# Designing a minibinder for a bacterial tautomerase family protein

The target, a bacterial tautomerase family protein: MPIINIWLRAGTDSAYRRALTDGVHRAMNETLRTPQDDFFAVVHELDEEHFLFDPNYFDIPRTERFCMVQIFFNSRPAVVKERLYQAIADRLEQAPGLARTDLMINIAEVSPEGWWLEGRRIDPASGTDARMSAR

The starting binder, 89 residues long: SERERRARRAKENGDAFAFMGVLTRAVAEYGEELFDALHDAKNIEEIAEVFDRAAEENAGDGELSALFRLFAQVFREYDFDFSFVRRML

Predicted structure:
Amino acid sequence: MPIINIWLRAGTDSAYRRALTDGVHRAMNETLRTPQDDFFAVVHELDEEHFLFDPNYFDIPRTERFCMVQIFFNSRPAVVKERLYQAIADRLEQAPGLARTDLMINIAEVSPEGWWLEGRRIDPASGTDARMSAR
Amino acid sequence: SERERRARRAKENGDAFAFMGVLTRAVAEYGEELFDALHDAKNIEEIAEVFDRAAEENAGDGELSALFRLFAQVFREYDFDFSFVRRML
């Protein structure tokens, strides 16, 4: 159950932004083995004064195309996460042409109990989630 | 172990989210082979079978083996929605 945030400078066209979300989505499907319908993304377009970054962080120049990607999801093995980083970088470099030096990725691992959808109910009599019942 | 106690508490309370929290952390720490095997499973019984095999493969680590056997037991004793489990893994 991932949440994806993408922050970038305003001024790109919608095809560029669709390529960003498509690239992240497909990278996640490949590496995390997620279902295709398990994708929730917000694209944040910001003016220069509201999107601040060090243009030479770690002595690597970043351009006005600098893009931050943050992903909240349940814990996965370290090697799976490393494959995800590379898959995102590779796909976004191919489309929409985002340089790897302009990409920053953060993963925040969330425990399953940190999610709420559809007003899931604990059974008042047993105190249990209806999806996990003794047979 | 701490994880086994947490998983038993989740089982006793019927708390699927707390149970999956313990399970997914254990899988993440164990590694890719278990992660892949769980994602290849096609139903809840196959998930339980993956944990049975993982317990057998780790018979020399009593705590880990007991934890994986407990996971298999819970999947067989409780009625899980397979789609829910897949989305949590």
């Amino acid at each position: 159950m991932p949440i994806i945030n993408i922050w970038l400078r305003a001024g790109t066209d919608s095809a560029y932004r669709r390529a960003l979300t498509d690239g992240v989505h497909r990278a996640m499907n490949e590496t995390l083995r997620t279902p295709q319908d398990d994708f929730f993304a917000v694209v944040h377009e910001l003016d220069e004064e509201h999107f601040l970054f060090d243009p030479n962080y770690f002595d690597i120049p970043r351009t006005e195309r600098f893009c931050m990607v943050q992903i909240f999801f349940n814990s996965r093995p370290a090697v799976v996460k490393e494959r995800l980083y590379q898959a995102i970088a590779d796909r976004l470099e191919q489309a929409p042409g985002l340089a790897r030096t302009d990409l920053m990725i953060n993963i925040a691992e969330v425990s399953p109990e940190g999610w709420w959808l559809e007003g899931r109910r604990i059974d008042p009599a047993s105190g249990t989630d209806a999806r996990m019942s003794a047979r | 172990s701490e994880r086994e106690r947490r998983a038993r508490r989740a089982k006793e309370n019927g708390d699927a989210f707390a149970f999956m929290g313990v399970l997914t952390r254990a899988v993440a720490e164990y590694g890719e082979e278990l992660f892949d095997a769980l994602h290849d499973a096609k139903n809840i019984e196959e998930i339980a079978e993956v944990f049975d095999r993982a317990a057998e493969e780790n018979a020399g680590d009593g705590e880990l083996s007991a934890l994986f056997r407990l996971f298999a037991q819970v999947f067989r004793e409780y009625d899980f929605d397979f789609s829910f489990v897949r989305r949590m893994l």

The site spanned several patches of the target. Binder helix 3 lay against target Leu32, Arg33, Pro77 and Val80, while helix 2 faced target Ser75, Pro112 and Glu113. A short binder strand ran beside the target's tail, Arg131 to Arg135.

Every complex described here was modelled, and every binding outcome is a prediction from those models, not a measurement. Each mutant was made from, and compared with, the best design so far, called the baseline.

## Mutant 1

Asp36Ser + Tyr78Phe + Arg87His was predicted to leave binding about the same, and was not kept. Ser36 gave up a salt bridge to target Arg33. His87 replaced salt bridges to target Asp37 and Asp38 with a hydrogen bond to Asp37 and packing against Pro35 and Asp38. On the strand, Phe78 preserved the tyrosine's contacts with the target's tail, suggesting that the hydroxyl was dispensable.

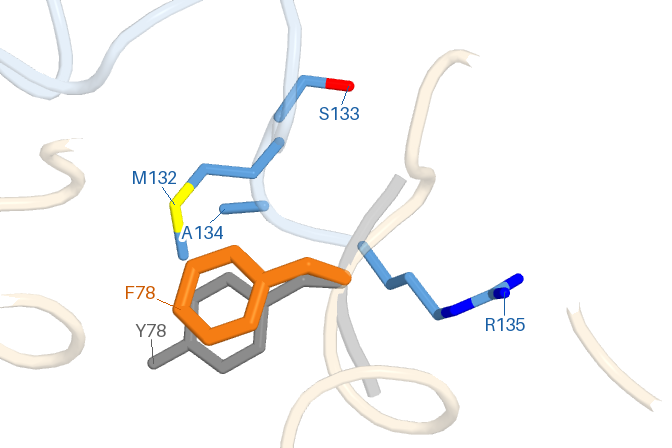
Tyr78Phe beside target Met132 to Arg135, with the old side chain gray, the new one orange and target residues blue. Each close-up shows one of several predicted models, with close polar atoms joined by dashes; the text counts only contacts that most of the models share.

## Mutant 2

Asp40Tyr was predicted to weaken binding. Asp40, on helix 3, had formed a salt bridge with target Arg33, which a neutral, bulky tyrosine cannot do. The mutant could not be placed reliably on the target, so whether lost charge or added size was responsible remained open. It was set aside.

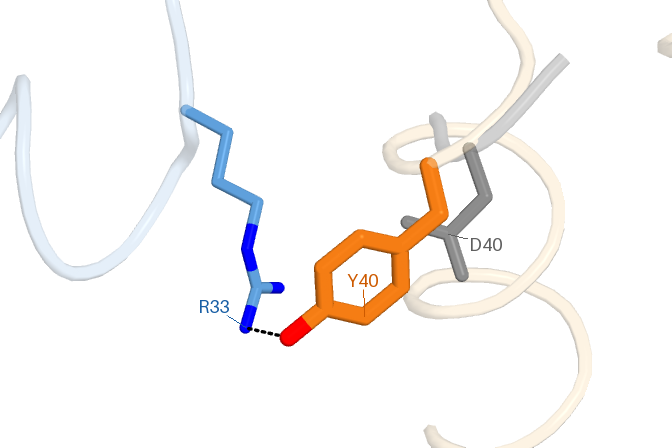
Asp40Tyr and target Arg33.

## Mutant 3

Phe35Glu + Asp40Gln + Met88Tyr was predicted to impair binding and was dropped. Phe35 had nestled among target Leu32, Arg33, Arg76, Pro77 and Val80, a partly hydrophobic patch likely to disfavor a carboxylate. Gln40 removed a charge facing target Arg33, and Tyr88 replaced a methionine resting against target Met1 and Pro112. The model gave no trustworthy arrangement, so the blame could not be divided.

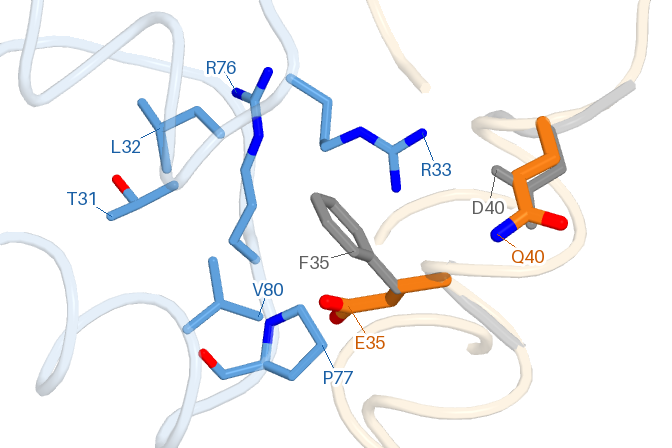
Phe35Glu and Asp40Gln, overlaid on the baseline's pose, near target Leu32, Arg33, Pro77 and Val80.

## Mutant 4

Phe35Trp was predicted to strengthen binding and became the baseline. The tryptophan on helix 3 touched the same target residues as the phenylalanine: Leu32, Arg33, Arg76, Pro77 and Val80. Its larger ring system probably covered that surface more fully. The gain came despite the loss of a backbone hydrogen bond from binder Leu89 to target Arg76.

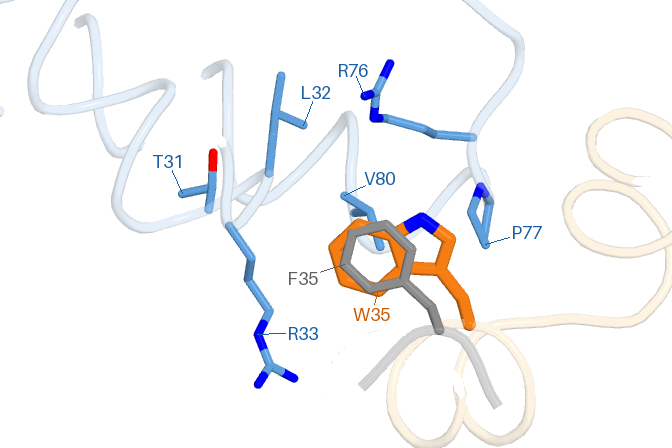
Phe35Trp among target Leu32, Arg33, Arg76, Pro77 and Val80.

## Mutant 5

Ala16Pro + Gly21Ser + Asp81Glu was predicted to improve binding, and all three substitutions were carried forward. On helix 2, Pro16 kept the alanine's contacts with target Asp129, Arg131 and Met132. Gly21 had only grazed the target, whereas Ser21 lay against Glu113 and hydrogen-bonded to its backbone. Glu81, just past the strand, stayed paired with target Arg131 and added a salt bridge to Arg121, though that bridge did not persist in later baselines. No single substitution could be credited.

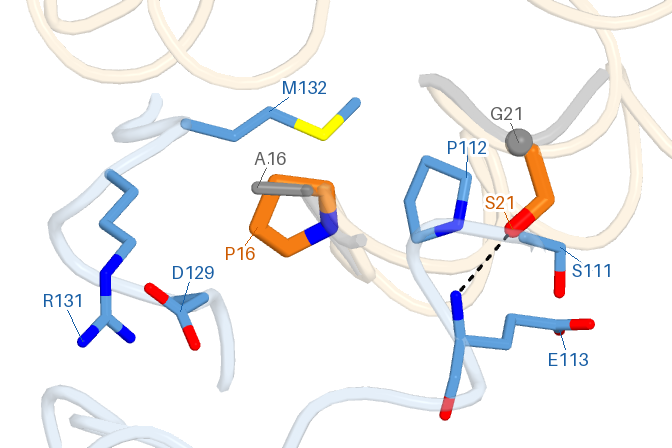
Ala16Pro and Gly21Ser with target Pro112, Glu113, Asp129, Arg131 and Met132.

## Mutant 6

For Lys11Ala + Thr24Asn, the prediction was stronger binding, and the pair joined the baseline. Position 11, on helix 1, merely brushed target Met132 before and after. On helix 2, Asn24 turned the threonine's marginal contact into packing against target Asn74, Ser75 and Pro112, with a hydrogen bond to the Ser75 backbone. That made its amide the likelier contributor, although it was never tested alone.

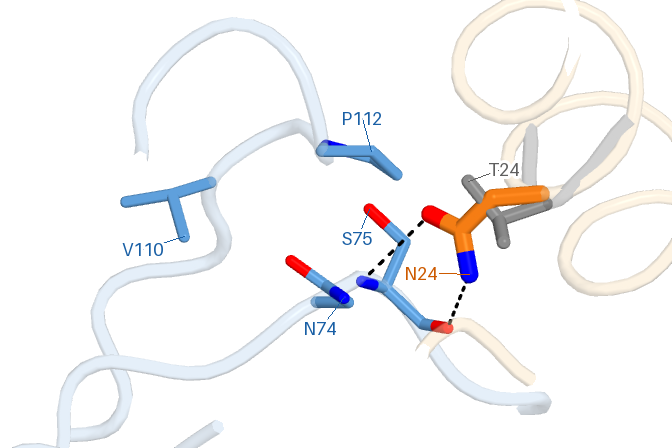
Thr24Asn near target Asn74, Ser75, Val110 and Pro112.

## Mutant 7

Ser21Lys was predicted to weaken binding sharply and was discarded. The lysine formed a salt bridge with target Glu113 and reached Ser111 and Pro112, but the serine's hydrogen bond to the target backbone vanished. Binder Asn24 also lost touch with target Pro112, and binder Met88 with target Met1. A long side chain may have crowded this spot, costing more than the charge pair returned.

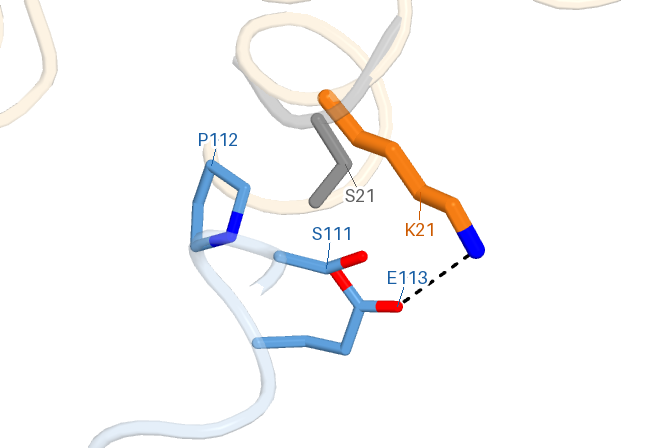
Ser21Lys beside target Ser111, Pro112 and Glu113.

## Mutant 8

Glu49Asp + Ser83Asp was predicted to strengthen binding and became the new baseline. Neither position, on helices 4 and 6 respectively, made a lasting target contact before or after. Elsewhere, binder Pro16 regained contact with target Arg131, and binder Asp79 took over from Tyr78 against target Ser133. These small shifts did not clearly explain the gain.

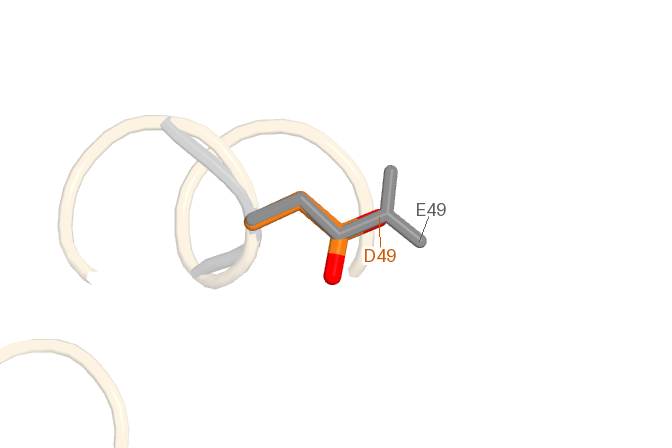
Glu49Asp, with no target residue close enough to draw.

## Mutant 9

Ala26Val + Asp36Asn + Arg69His was predicted to have little effect on binding, so the baseline stood. Positions 26 and 69 did not engage the target. On helix 3, Asn36 replaced the salt bridge to target Arg33 with a hydrogen bond. Together with Ser36 earlier, this suggested that the charge at position 36 was not essential.

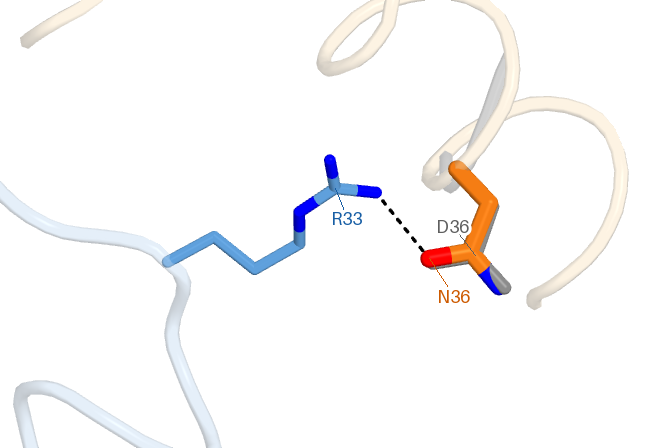
Asp36Asn and target Arg33.

## Mutant 10

Gly14Asp + Phe17Leu + Tyr78Trp was predicted to impair binding and went no further. In the loop before helix 2, Asp14 lost the glycine's backbone hydrogen bond with target Asp129. Leu17 kept contact with target Pro112 and met Glu113, but no longer reached Arg120 or Arg131. Trp78 still lay along the target's tail, without the tyrosine's backbone hydrogen bond to Arg135. Any of these losses could have mattered.

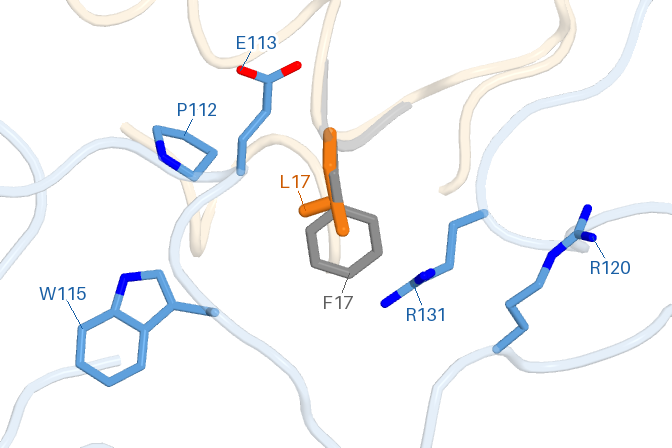
Phe17Leu among target Pro112, Glu113, Trp115, Arg120 and Arg131.

## Mutant 11

With Met20Leu + Ser21Glu + Glu81Ile, binding was predicted to weaken greatly, and the baseline was retained. On helix 2, Leu20 scarcely reached target Pro112, which the methionine had covered. Glu21 lost the hydrogen bond to the target's Glu113 backbone and brought a negative charge near that acid. Ile81 kept its contacts with target Arg131. The result fitted a preference for a small residue at position 21, without isolating it.

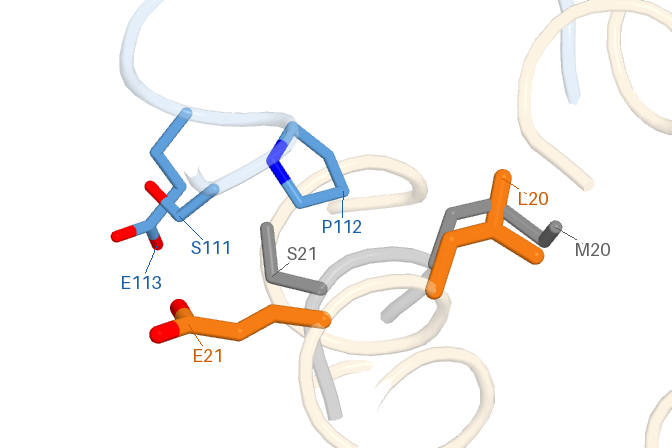
Ser21Glu and Met20Leu facing target Ser111, Pro112 and Glu113.

## Mutant 12

Glu77Gln was predicted to leave binding essentially unchanged and was not adopted. At the end of helix 5, both the acid and the amide only skimmed target Arg135. Nearby, binder Asp79 gained a salt bridge with that arginine, but with no evident net benefit.

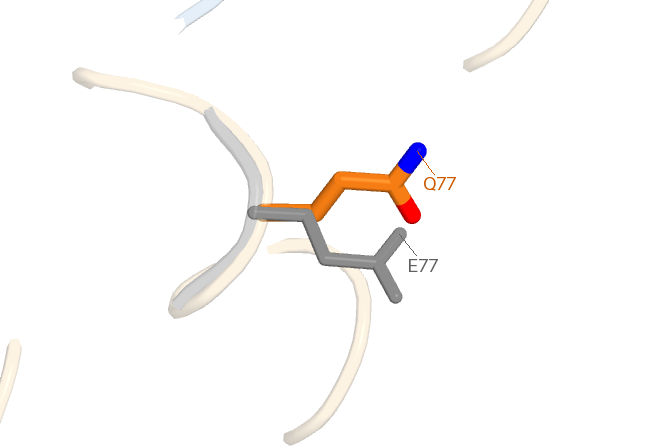
Glu77Gln, with no target residue near enough to be shown.

## Mutant 13

Leu38Val + Glu77Gln + Phe82Leu was predicted to improve binding and replaced the baseline. Positions 38 and 82, on helices 3 and 6, had no stable target contacts, and Gln77 stayed peripheral. Target Arg135 gained a backbone hydrogen bond from binder Phe75 and a salt bridge with binder Asp79. Since Glu77Gln alone had produced that bridge without helping, the smaller hydrophobic residues may have contributed by adjusting the binder's own packing.

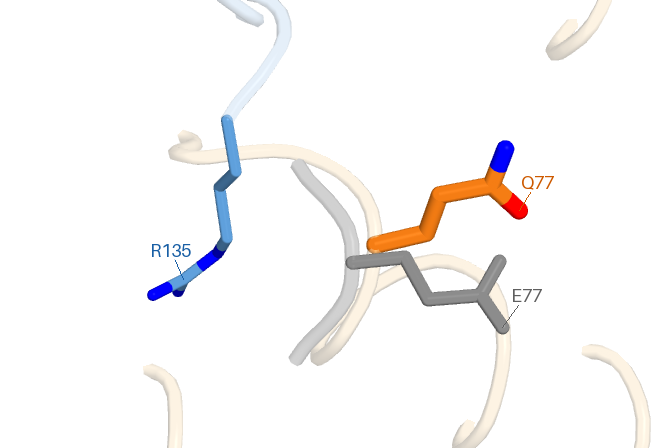
Glu77Gln near target Arg135.

## Mutant 14

Pro16Tyr + Glu81Met was predicted to weaken binding, and neither substitution was kept. Tyr16 stayed against target Arg131 and Met132 but exchanged Asp129 for Ala130. Met81 lost both the packing and the backbone hydrogen bond that Glu81 had made with target Arg131, and binder Phe17 also left that arginine. A looser hold on the tail was a plausible cause.

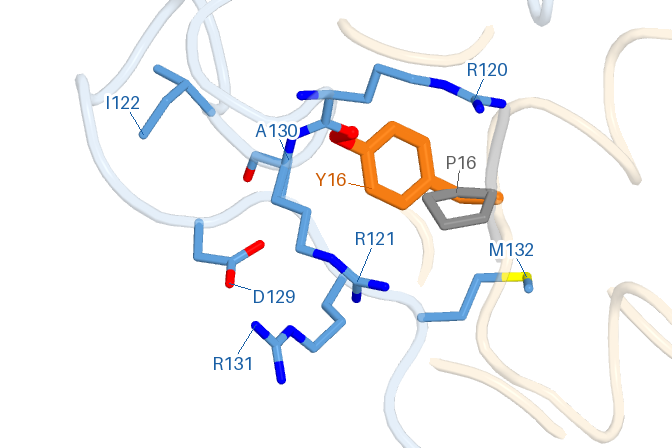
Pro16Tyr near target Asp129, Ala130, Arg131 and Met132.

## Mutant 15

On its own, Glu81Ala was predicted to impair binding, so Glu81 stayed. The alanine preserved the backbone hydrogen bond with target Arg131 but no longer lay against that residue. Binder Pro16 also lost Arg131, and binder Tyr78 lost its hydrogen bond to target Arg135. Backbone pairing was apparently not enough: the glutamate's length, charge or both seemed to help seat the tail.

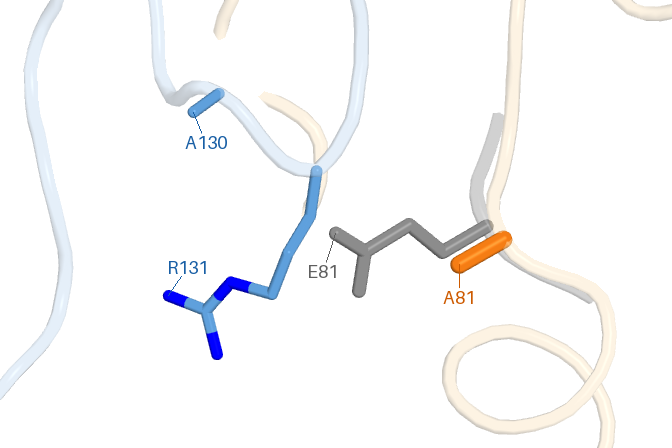
Glu81Ala beside target Ala130 and Arg131.

## Mutant 16

Gly14Phe + Trp35Asn was predicted to weaken binding severely and was rejected. Phe14 found new contacts with target Thr128, Ser133 and Ala134. Asn35, however, touched only target Pro77, giving up the tryptophan's contacts with Leu32, Arg33 and Val80. Leaving that patch to a small polar residue probably hurt, in keeping with Phe35Trp, though Phe14 may have shared the blame.

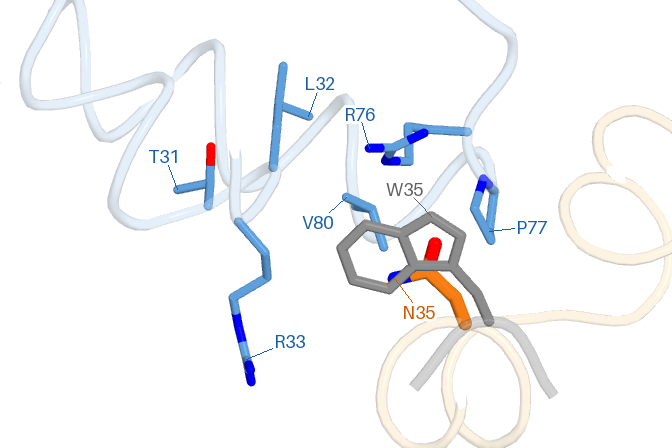
Trp35Asn with target Leu32, Arg33, Pro77 and Val80.

## Mutant 17

Ala11Phe + Gln77Ile was predicted to impair binding and was not carried forward. Both previously marginal positions gained contacts: Phe11 settled against target Met132, and Ile77 made a backbone hydrogen bond with target Arg135. Binder Pro16 did lose contact with target Arg131, but the contacts offered no clear explanation for the decline.

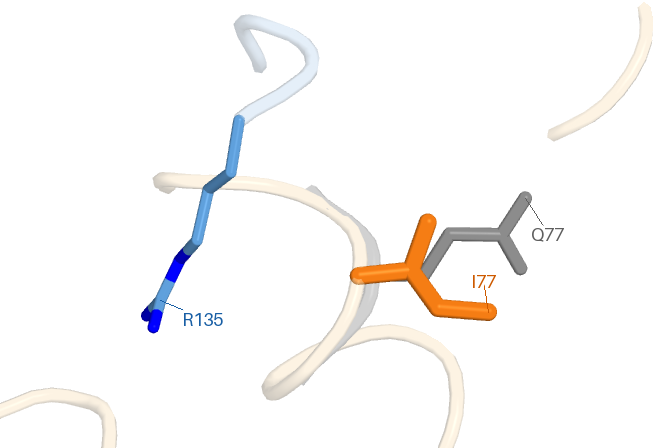
Gln77Ile and target Arg135.

## Mutant 18

Weaker binding was predicted for Phe80Asn + Glu81Asp, and the baseline remained. On the strand, Phe80 had rested against target Met132, a favorable pairing of aromatic ring and methionine, whereas Asn80 made only glancing contact. Asp81 kept the glutamate's contacts with target Arg131. The lost ring looked the likelier cause, although the two substitutions were not separated.

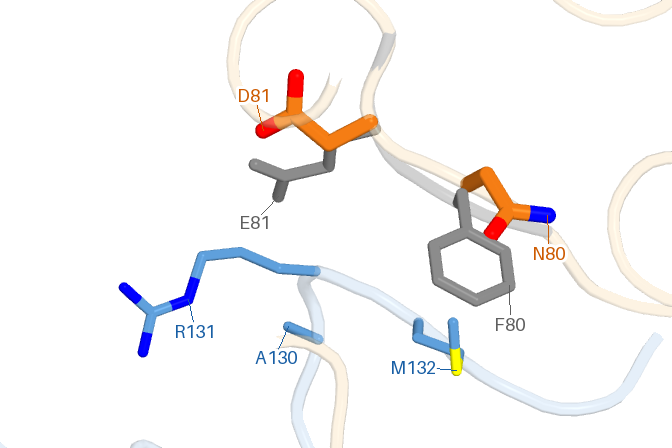
Glu81Asp and Phe80Asn beside target Ala130, Arg131 and Met132.

## The final design

Mutant 13 was the best overall and was predicted to bind far more strongly than the starting design, with a confidently modelled interface. It carried Lys11Ala + Ala16Pro + Gly21Ser + Thr24Asn + Phe35Trp + Leu38Val + Glu49Asp + Glu77Gln + Asp81Glu + Phe82Leu + Ser83Asp.

Its sequence: SERERRARRAAENGDPFAFMSVLNRAVAEYGEELWDAVHDAKNIEEIADVFDRAAEENAGDGELSALFRLFAQVFRQYDFELDFVRRML

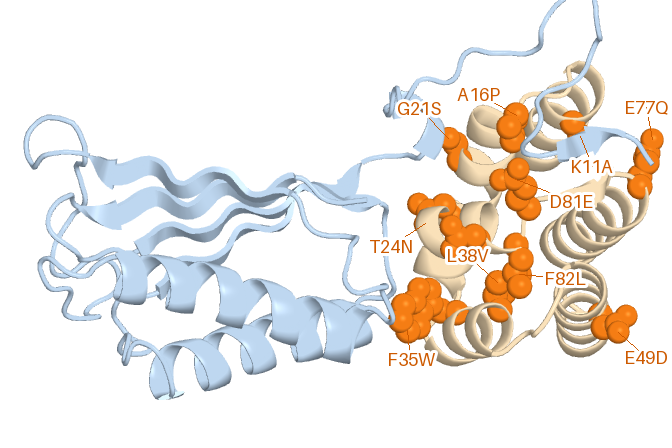
The final complex, with the target pale blue, the binder pale orange and side chains that differ from the start as orange spheres.

## What this target wants from a binder

On helix 3, the predictions favored a large aromatic residue at binder position 35, with tryptophan ahead of phenylalanine, to cover target Leu32, Arg33, Pro77 and Val80. They also favored keeping Asp40 opposite target Arg33, while position 36 tolerated neutral polar residues.

On helix 2, the preferred designs surrounded target Pro112 with binder Phe17 and Met20, joined by Met88 from helix 6. Compact polar residues, Ser21 and Asn24, hydrogen-bonded to the target backbone at Glu113 and Ser75.

Along the target's tail, the models favored backbone pairing supported by side chains: binder Tyr78 and Phe80 against target Met132, and Pro16 and Glu81 against target Arg131. Several of these preferences rested on combined substitutions and were correspondingly less certain.

The predictions argued against long charged residues at binder position 21, polar replacements for the rings at 35 and 80, tyrosine at 40 and alanine at 81. They favored filling the hydrophobic patch and preserving hydrogen bonds to the target backbone over simply adding contacts, since even a new salt bridge could accompany a large predicted loss of binding.